The target is the leucine-rich repeat protein SHOC-2.

Target sequence: MVFVGYVTGGVQDDDDGDDIIENTTSLISHTDGIKALEAPLCYVEQQSSASPINEGLLSSLSNLTSLTLSRNCFTSYPVGGPSQFCSVYTVNLEHNQISKIPFGIFSRAKNLNKLNMKENRISSLPLDIGTWTNMVELNLGTNQLTKIPDDIQLLQSLEVLILSNNLLKRLPATIGNLKKLRVLDLEENKLESIPNDIGYLCELQKLIIQSNQLTSLPRAIGRLANLTLLNVGENNLSSLPEEIGTLENLETLLINDNPSLHHLPFELALCNSLQIMGIENCPLSQIPPDIVNGGPSLVIQFLKMKGPYRSM

Starting minibinder: MSYDDKSDEEKKEDRRQALYEAYKYQRYLKKNASDDEAKDLFYEYMERYIEENNIYADVDELYDTFFYGR

Predicted starting complex, target first:
């Protein structure tokens, strides 16, 4: 017996909806297929090859509100059709071997606001991704994505987009139309540039672009008035834009491991909310070594005293 | 010693110190641990660091900073 996941659904005693009782059903893999158990979620360590999951059994689930089939060996999407997702809020298929999301699978999923497909083998997004207009959190980290379609802009409820550890070389300019986006994680991709349209992400609080191939940042980064964390470590940056000084809410700036970064803009002294700055493994050769070795606070003080912002 | 005895300036410096330690440790975790292990390891390490050094800091806030919490 191997645990494969759980589902959550409502049980309705009549049509008025006052009697809906939400149940959580554990899915356990047996030699005779998957069986649903009424219980708190439990995990059974897999010790032998599990029986094939009976897609017919999964397709018979009605009133589904949540689906978790994480940490299995699925190579294709393991559930029936779009009619199963009319009431679903969350889907977690993390850590499988799924190579694509079927076209139309969420076409009736009006309540779906969380999709986690981290650690799969997805190389492209479905052509109907623009219909996911109620999605709030989308996790596609650790996949094989090479591009993001322009229709990403249609996900107008999106607050968290995780695209870490993919094969992205560029972002569509339409990323800037995600008006509610608060977190954008692009860590460990192949990005050579960031579009200026990033500056239209007026709600963005965290921008993670660590471990890419950036040589510069767009000046438009300074428009991110709500940004509290900027991580551009492990890139090939030769400079930071002076507009970084307009980031009045920036608390954490990580620029570590940029081997071409010899200078910092004096405007960095204008970041009055800055609490930590990661500068390890940057040459910063135009700042006295005693200052650099003294740590980030001393570097900021140096920039303040040597530039035009000394009196501030 | 009690956190109530710390001045506002001492608490601010403690938070900054904890943030910097969290930054260093999350770099270690991203190189050396799976994403599944990272949360528990981060909490275990930072809770111990805070206790051993008598630091005024909130581990949930530290985690959220670098892992966007939930």

All structures and binding outcomes described here are computed rather than measured.

## T65I

Binder T65, in helix 3, only grazes target K206 and L229. What does the more hydrophobic T65I do? Computed binding goes down sharply, and the starting design remains the baseline. The variant cannot be placed reliably on the target, so no contacts explain the loss.

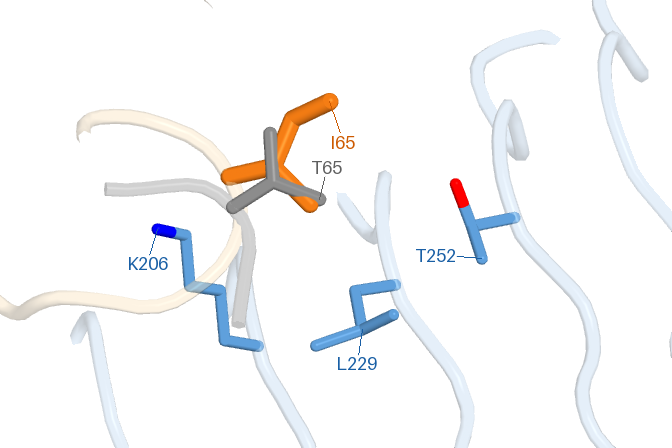
T65I, with the old side chain in gray, the new one in orange, and target K206, L229 and T252 in blue. Only one of the repeated predictions is pictured each time, with dashes for its possible hydrogen bonds; the discussion ignores those that don't recur across predictions.

## L19Y and D36F

Binder L19 rests against target Q275 and I276, while binder D36 pairs with target R71 near the acidic E94 and E119. How do two aromatic mutations, L19Y and D36F, fare? Predicted affinity falls. No convincing bound arrangement emerges, and either mutation could be responsible.

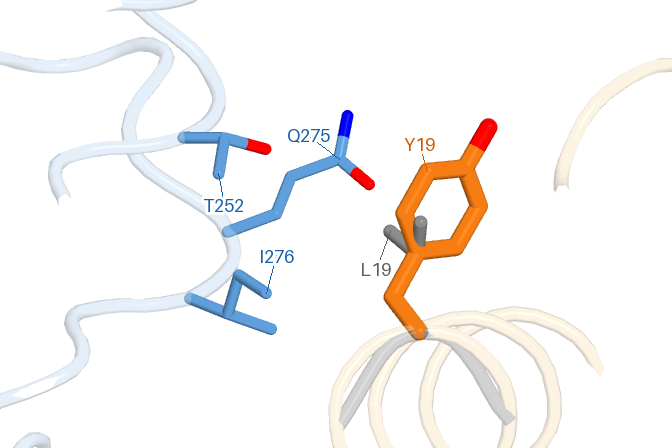
L19Y, overlaid on the earlier design's pose, with target T252, Q275 and I276.

## K30R and I55L

In helix 1, binder K30 forms a salt bridge with target E187, while the binder's loop residue I55 has no lasting contact. What follows from the conservative pair K30R and I55L? Computed binding goes up, and both mutations enter the baseline. R30 keeps the bridge. Arginine's broad guanidinium group may engage the carboxylate better, though a contribution from L55, still out of contact, cannot be excluded.

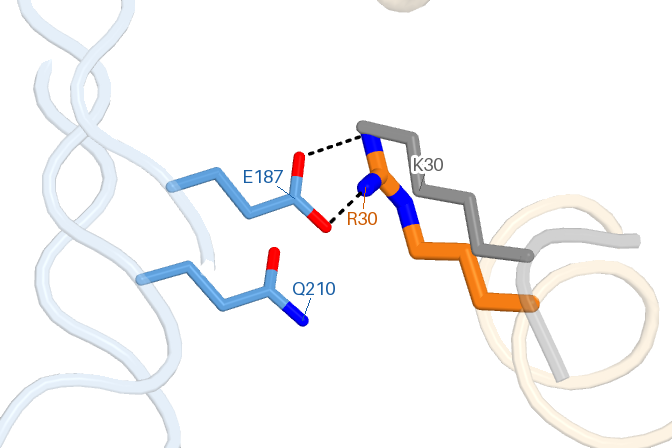
K30R beside target E187 and Q210.

## L19W, Y23W, D64Y and T65Q

Binder Y23 lies across target L254, I276, G278 and E280, hydrogen bonding to N256 and E280. Binder L19 meets target Q275 and I276, the binder's D64 backbone bonds to target K206, and its T65 brushes target K206 and L229. What if L19W, Y23W, D64Y and T65Q enlarge all four? Predicted affinity falls steeply, leaving no dependable pose. The added bulk may crowd the interface, but no single cause is isolated.

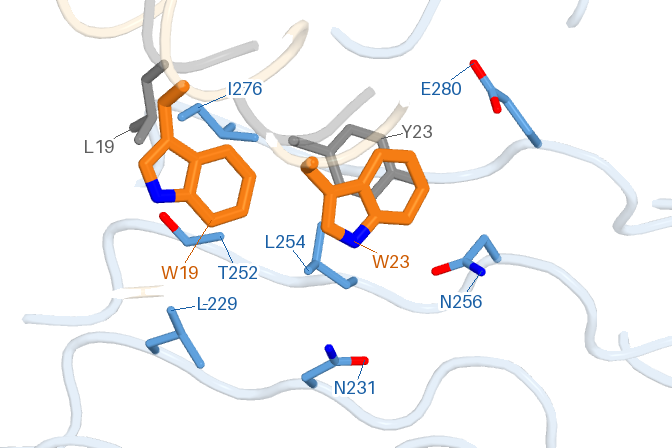
Y23W and L19W with target L254, N256, I276 and E280.

## Y23H and E44D

Suppose Y23H shrinks that well-connected ring, while E44D shortens a helix 2 residue with no steady target contact. Which way does the prediction move? Computed binding goes down a long way. Of tyrosine's partners, H23 retains only target L254, and binder Y20 trades its hydrogen bond to target E280 for one to the M277 backbone. Position 23 is the likelier cause.

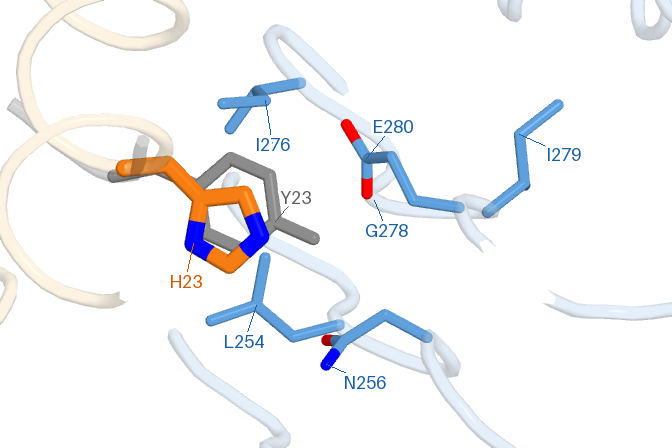
Y23H with target L254, N256, I276 and E280.

## Y23H alone

What happens when Y23H replaces the same tyrosine and binder E44 is left alone? Again predicted affinity falls sharply, so this mutation suffices. H23 touches only target L254, probably because its smaller ring cannot span the patch and reach N256 and E280. Binder R70 also loses its salt bridges to target D185 and E187.

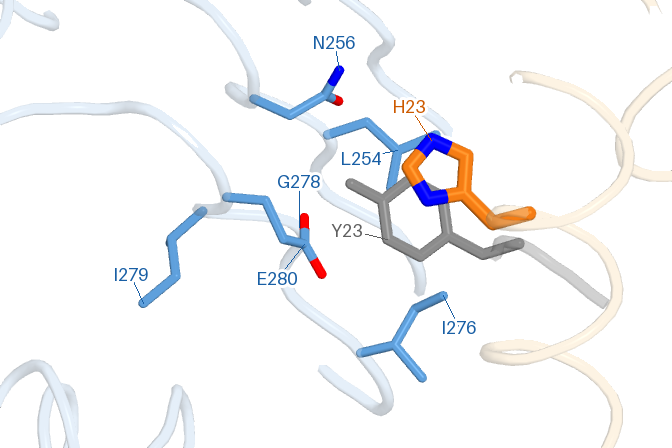
Y23H amid target L254, N256, G278 and E280.

## R16A and D36L

Binder R16 leans on target Q275, and binder D36 bridges to target R71. What comes of removing both charges with R16A and D36L? Computed binding goes down heavily. A16 only skims target Q275 and I276, and L36 touches R71 without a charge to pair with it. Either weakened contact could account for the drop.

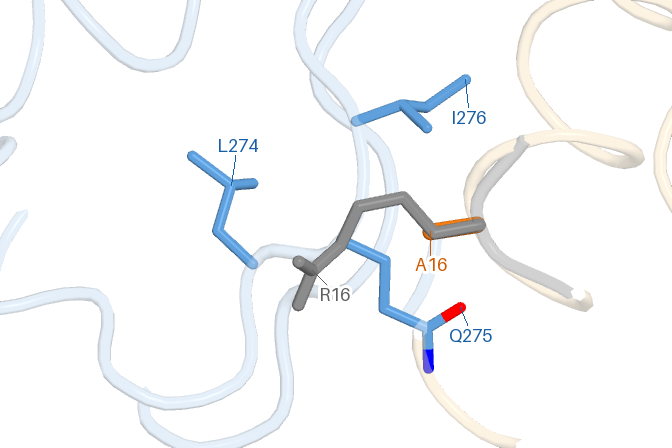
R16A near target L274, Q275 and I276.

## G69V

In the binder's tail, G69 makes glancing contact with target N139 and I162. Does giving it a side chain, through G69V, matter? Predicted affinity is essentially unchanged, and the baseline keeps glycine. V69 settles against target V160 and I162, but binder R70 loses both salt bridges, which may cancel the benefit.

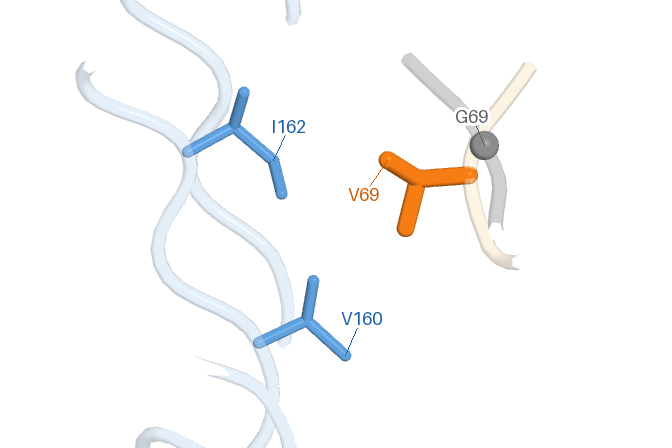
G69V beside target V160 and I162.

## Y68V

Next door, binder Y68 covers target V183, D185, K206 and I208, with a hydrogen bond to D185. Where does the smaller Y68V lead? Predicted affinity rises, making this variant the baseline. V68 touches just D185 and I208, but binder F66 now reaches target L254, and the binder's G69 backbone bonds to target K118. A compact residue may let the tail seat better, outweighing the salt bridges lost by binder D35 and R70.

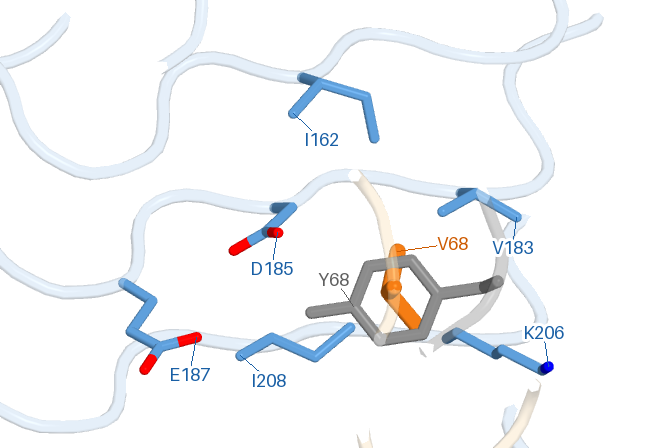
Y68V with target V183, D185, K206 and I208.

## D8P, Q26R, D35K and R70Q

Binder D8, Q26 and D35 have no steady target partners in this baseline, while binder R70 pairs with target E187. How does redistributing charge through D8P, Q26R, D35K and R70Q play out? Computed binding goes up, and all four are carried forward.

R26 forms a salt bridge with target E187 and a hydrogen bond with Q210, and K35 pairs with target E188. Q70 just brushes target K118, and P8 makes no lasting contact. New positive charges facing an acidic patch are a plausible explanation, though their individual shares are unknown.

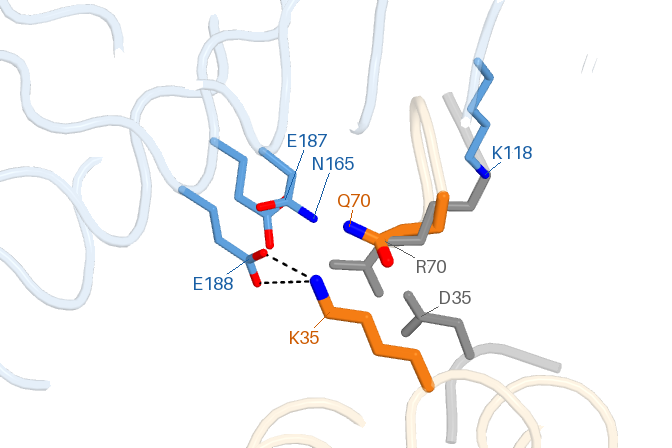
R70Q and D35K with target K118, N165, E187 and E188.

## R16H, R27T, R30Y and V68R

Binder R30 now bridges to target E187, E188 and E234, and binder R27 to target D257. Binder R16 touches target Q275, and binder V68 meets target D185 and I208. What do R16H, R27T, R30Y and V68R do together? Predicted affinity falls far below the baseline, with no trustworthy pose. Removing two bridging arginines may be costly, as may fitting a long side chain at position 68.

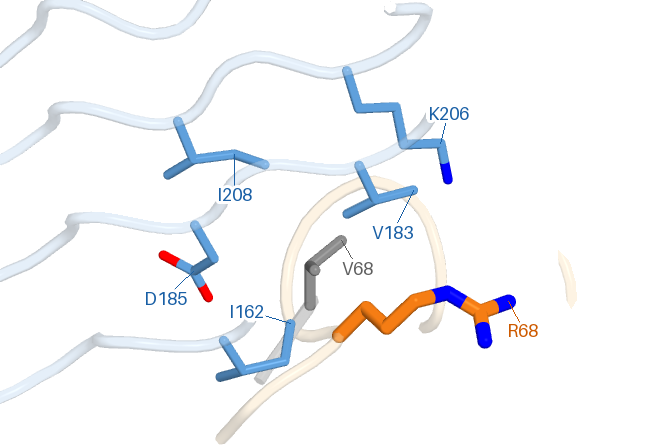
V68R, overlaid on the earlier design's pose, with target V183, D185, K206 and I208.

## R16E, R27D, K35G and Q70K

Binder R27 and K35 pair with target D257 and E188, respectively. Binder R16 lies against target Q275, and binder Q70 grazes target K118. What is the net effect of R16E, R27D, K35G and Q70K? Computed binding goes down greatly. D27 sits near the like-charged target E234, and G35 has no partner, while E16 still touches Q275. Repulsion and lost pairings probably outweigh K70's new bridges to target D185 and E187.

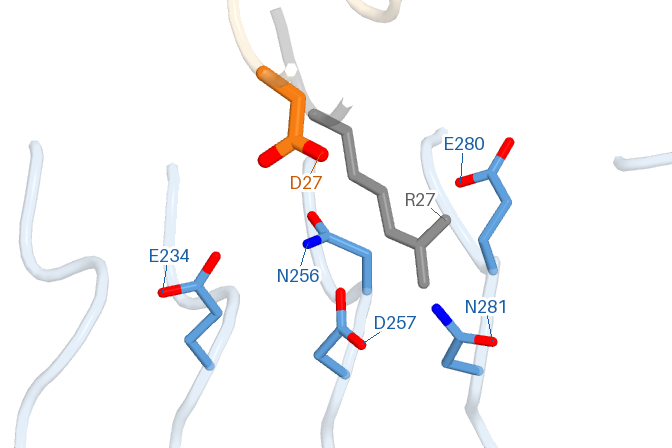
R27D among target E234, N256, D257 and E280.

## Y23W and E47R

Binder Y23 now covers target L254, N256, G278 and E280, hydrogen bonding to E280, whereas binder E47 has no steady contact. How does the variant with Y23W and E47R compare? Its predicted affinity falls. W23 covers the same residues without the hydrogen bond, and R47 finds no partner. This suggests that the tyrosine hydroxyl matters, although E47R could contribute.

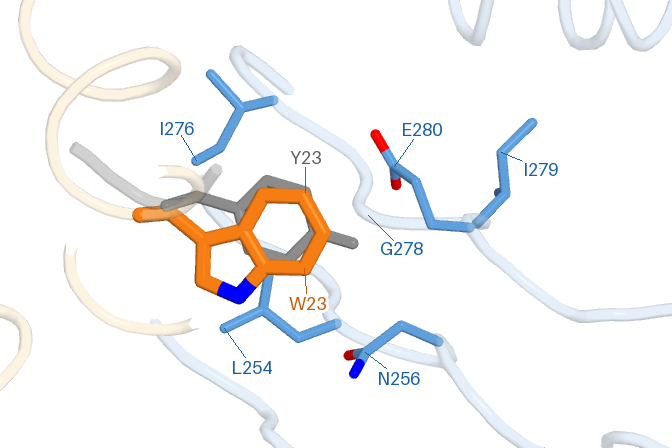
Y23W with target L254, N256, G278 and E280.

## L19M and V68Y

Binder L19 rests on target I276, and binder V68 on target D185 and I208. What if L19M accompanies a return to tyrosine, V68Y? Computed binding goes down. M19 still meets I276, while Y68 lies on target V160, I162 and V183, and the binder's G69 backbone switches from target K118 to N139. A repositioned tail would fit the earlier preference for valine, but methionine may share the responsibility.

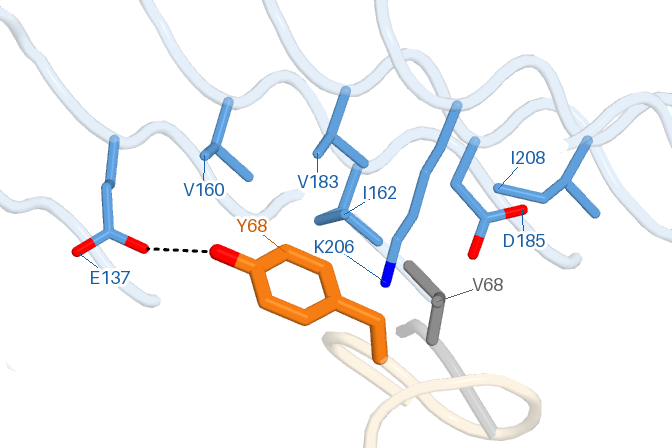
V68Y with target V160, I162, V183 and D185.

## R27K and R30F

Binder R27 pairs with target D257, and binder R30 with three target glutamates. R27K keeps one charge, while R30F exchanges the other for a ring. What results? Predicted affinity falls by a wide margin, and the binder's placement becomes uncertain. Phenylalanine cannot form salt bridges, making it the likelier cause, though lysine is not tested separately.

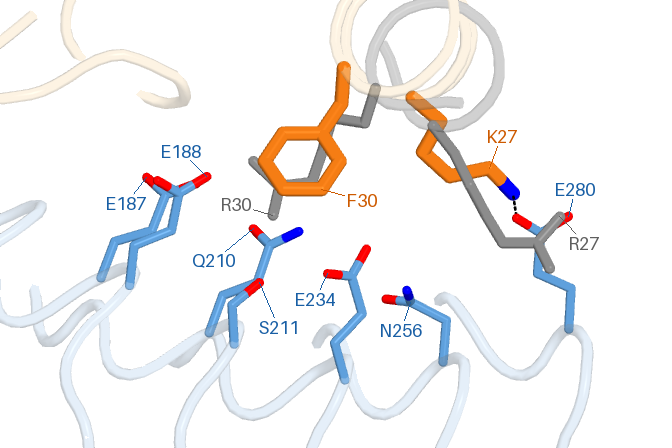
R30F and R27K with target E187, E188, E234 and E280.

## Y23T

Y23T puts a short, hydroxyl-bearing side chain where the binder's tyrosine spans target L254, N256, G278 and E280. How does the design respond? Computed binding goes down sharply, and no reliable pose is found. Threonine presumably lacks both the ring's surface and the length to reach E280.

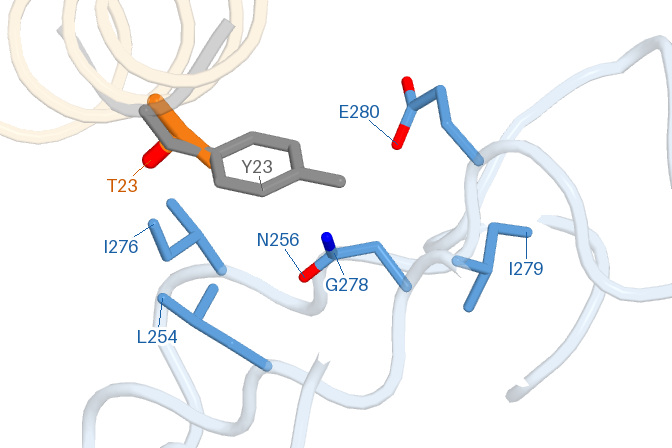
Y23T, overlaid on the earlier design's pose, with target L254, N256, G278 and E280.

## What SHOC-2 wants from a binder

The best design carries D8P, Q26R, K30R, D35K, I55L, Y68V and R70Q. Its interface is confidently modelled, and its predicted affinity is far above that of the starting design.

Final sequence: MSYDDKSPEEKKEDRRQALYEAYKYRRYLRKNASKDEAKDLFYEYMERYIEENNLYADVDELYDTFFVGQ

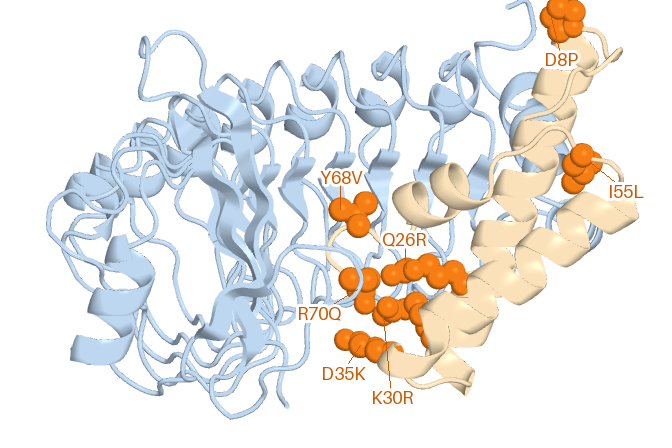
The final complex, with the target in pale blue, the binder in pale orange and side chains that differ from the start as orange spheres.

The predictions favor an interface carried mainly by binder helix 1. At position 23 they prefer tyrosine, whose ring covers target L254 and G278 while its hydroxyl can reach E280. Nearby, binder R16, L19 and Y20 supply packing around target Q275 and I276.

They also favor positive side chains facing the target's acids: binder R26, R30 and K35 at the cluster of target E187, E188 and E234, and binder R27 and K31 at target D257. Support for these charges comes from contacts and combined mutations. In the binder's tail, a single mutation shows a preference for compact valine over tyrosine at 68.

The clearest things to avoid are histidine or threonine at 23 and isoleucine at 65, each of which sharply lowers computed binding alone. Variants that replace R16, L19, R27 or R30 also lose predicted affinity, though always in the company of other mutations.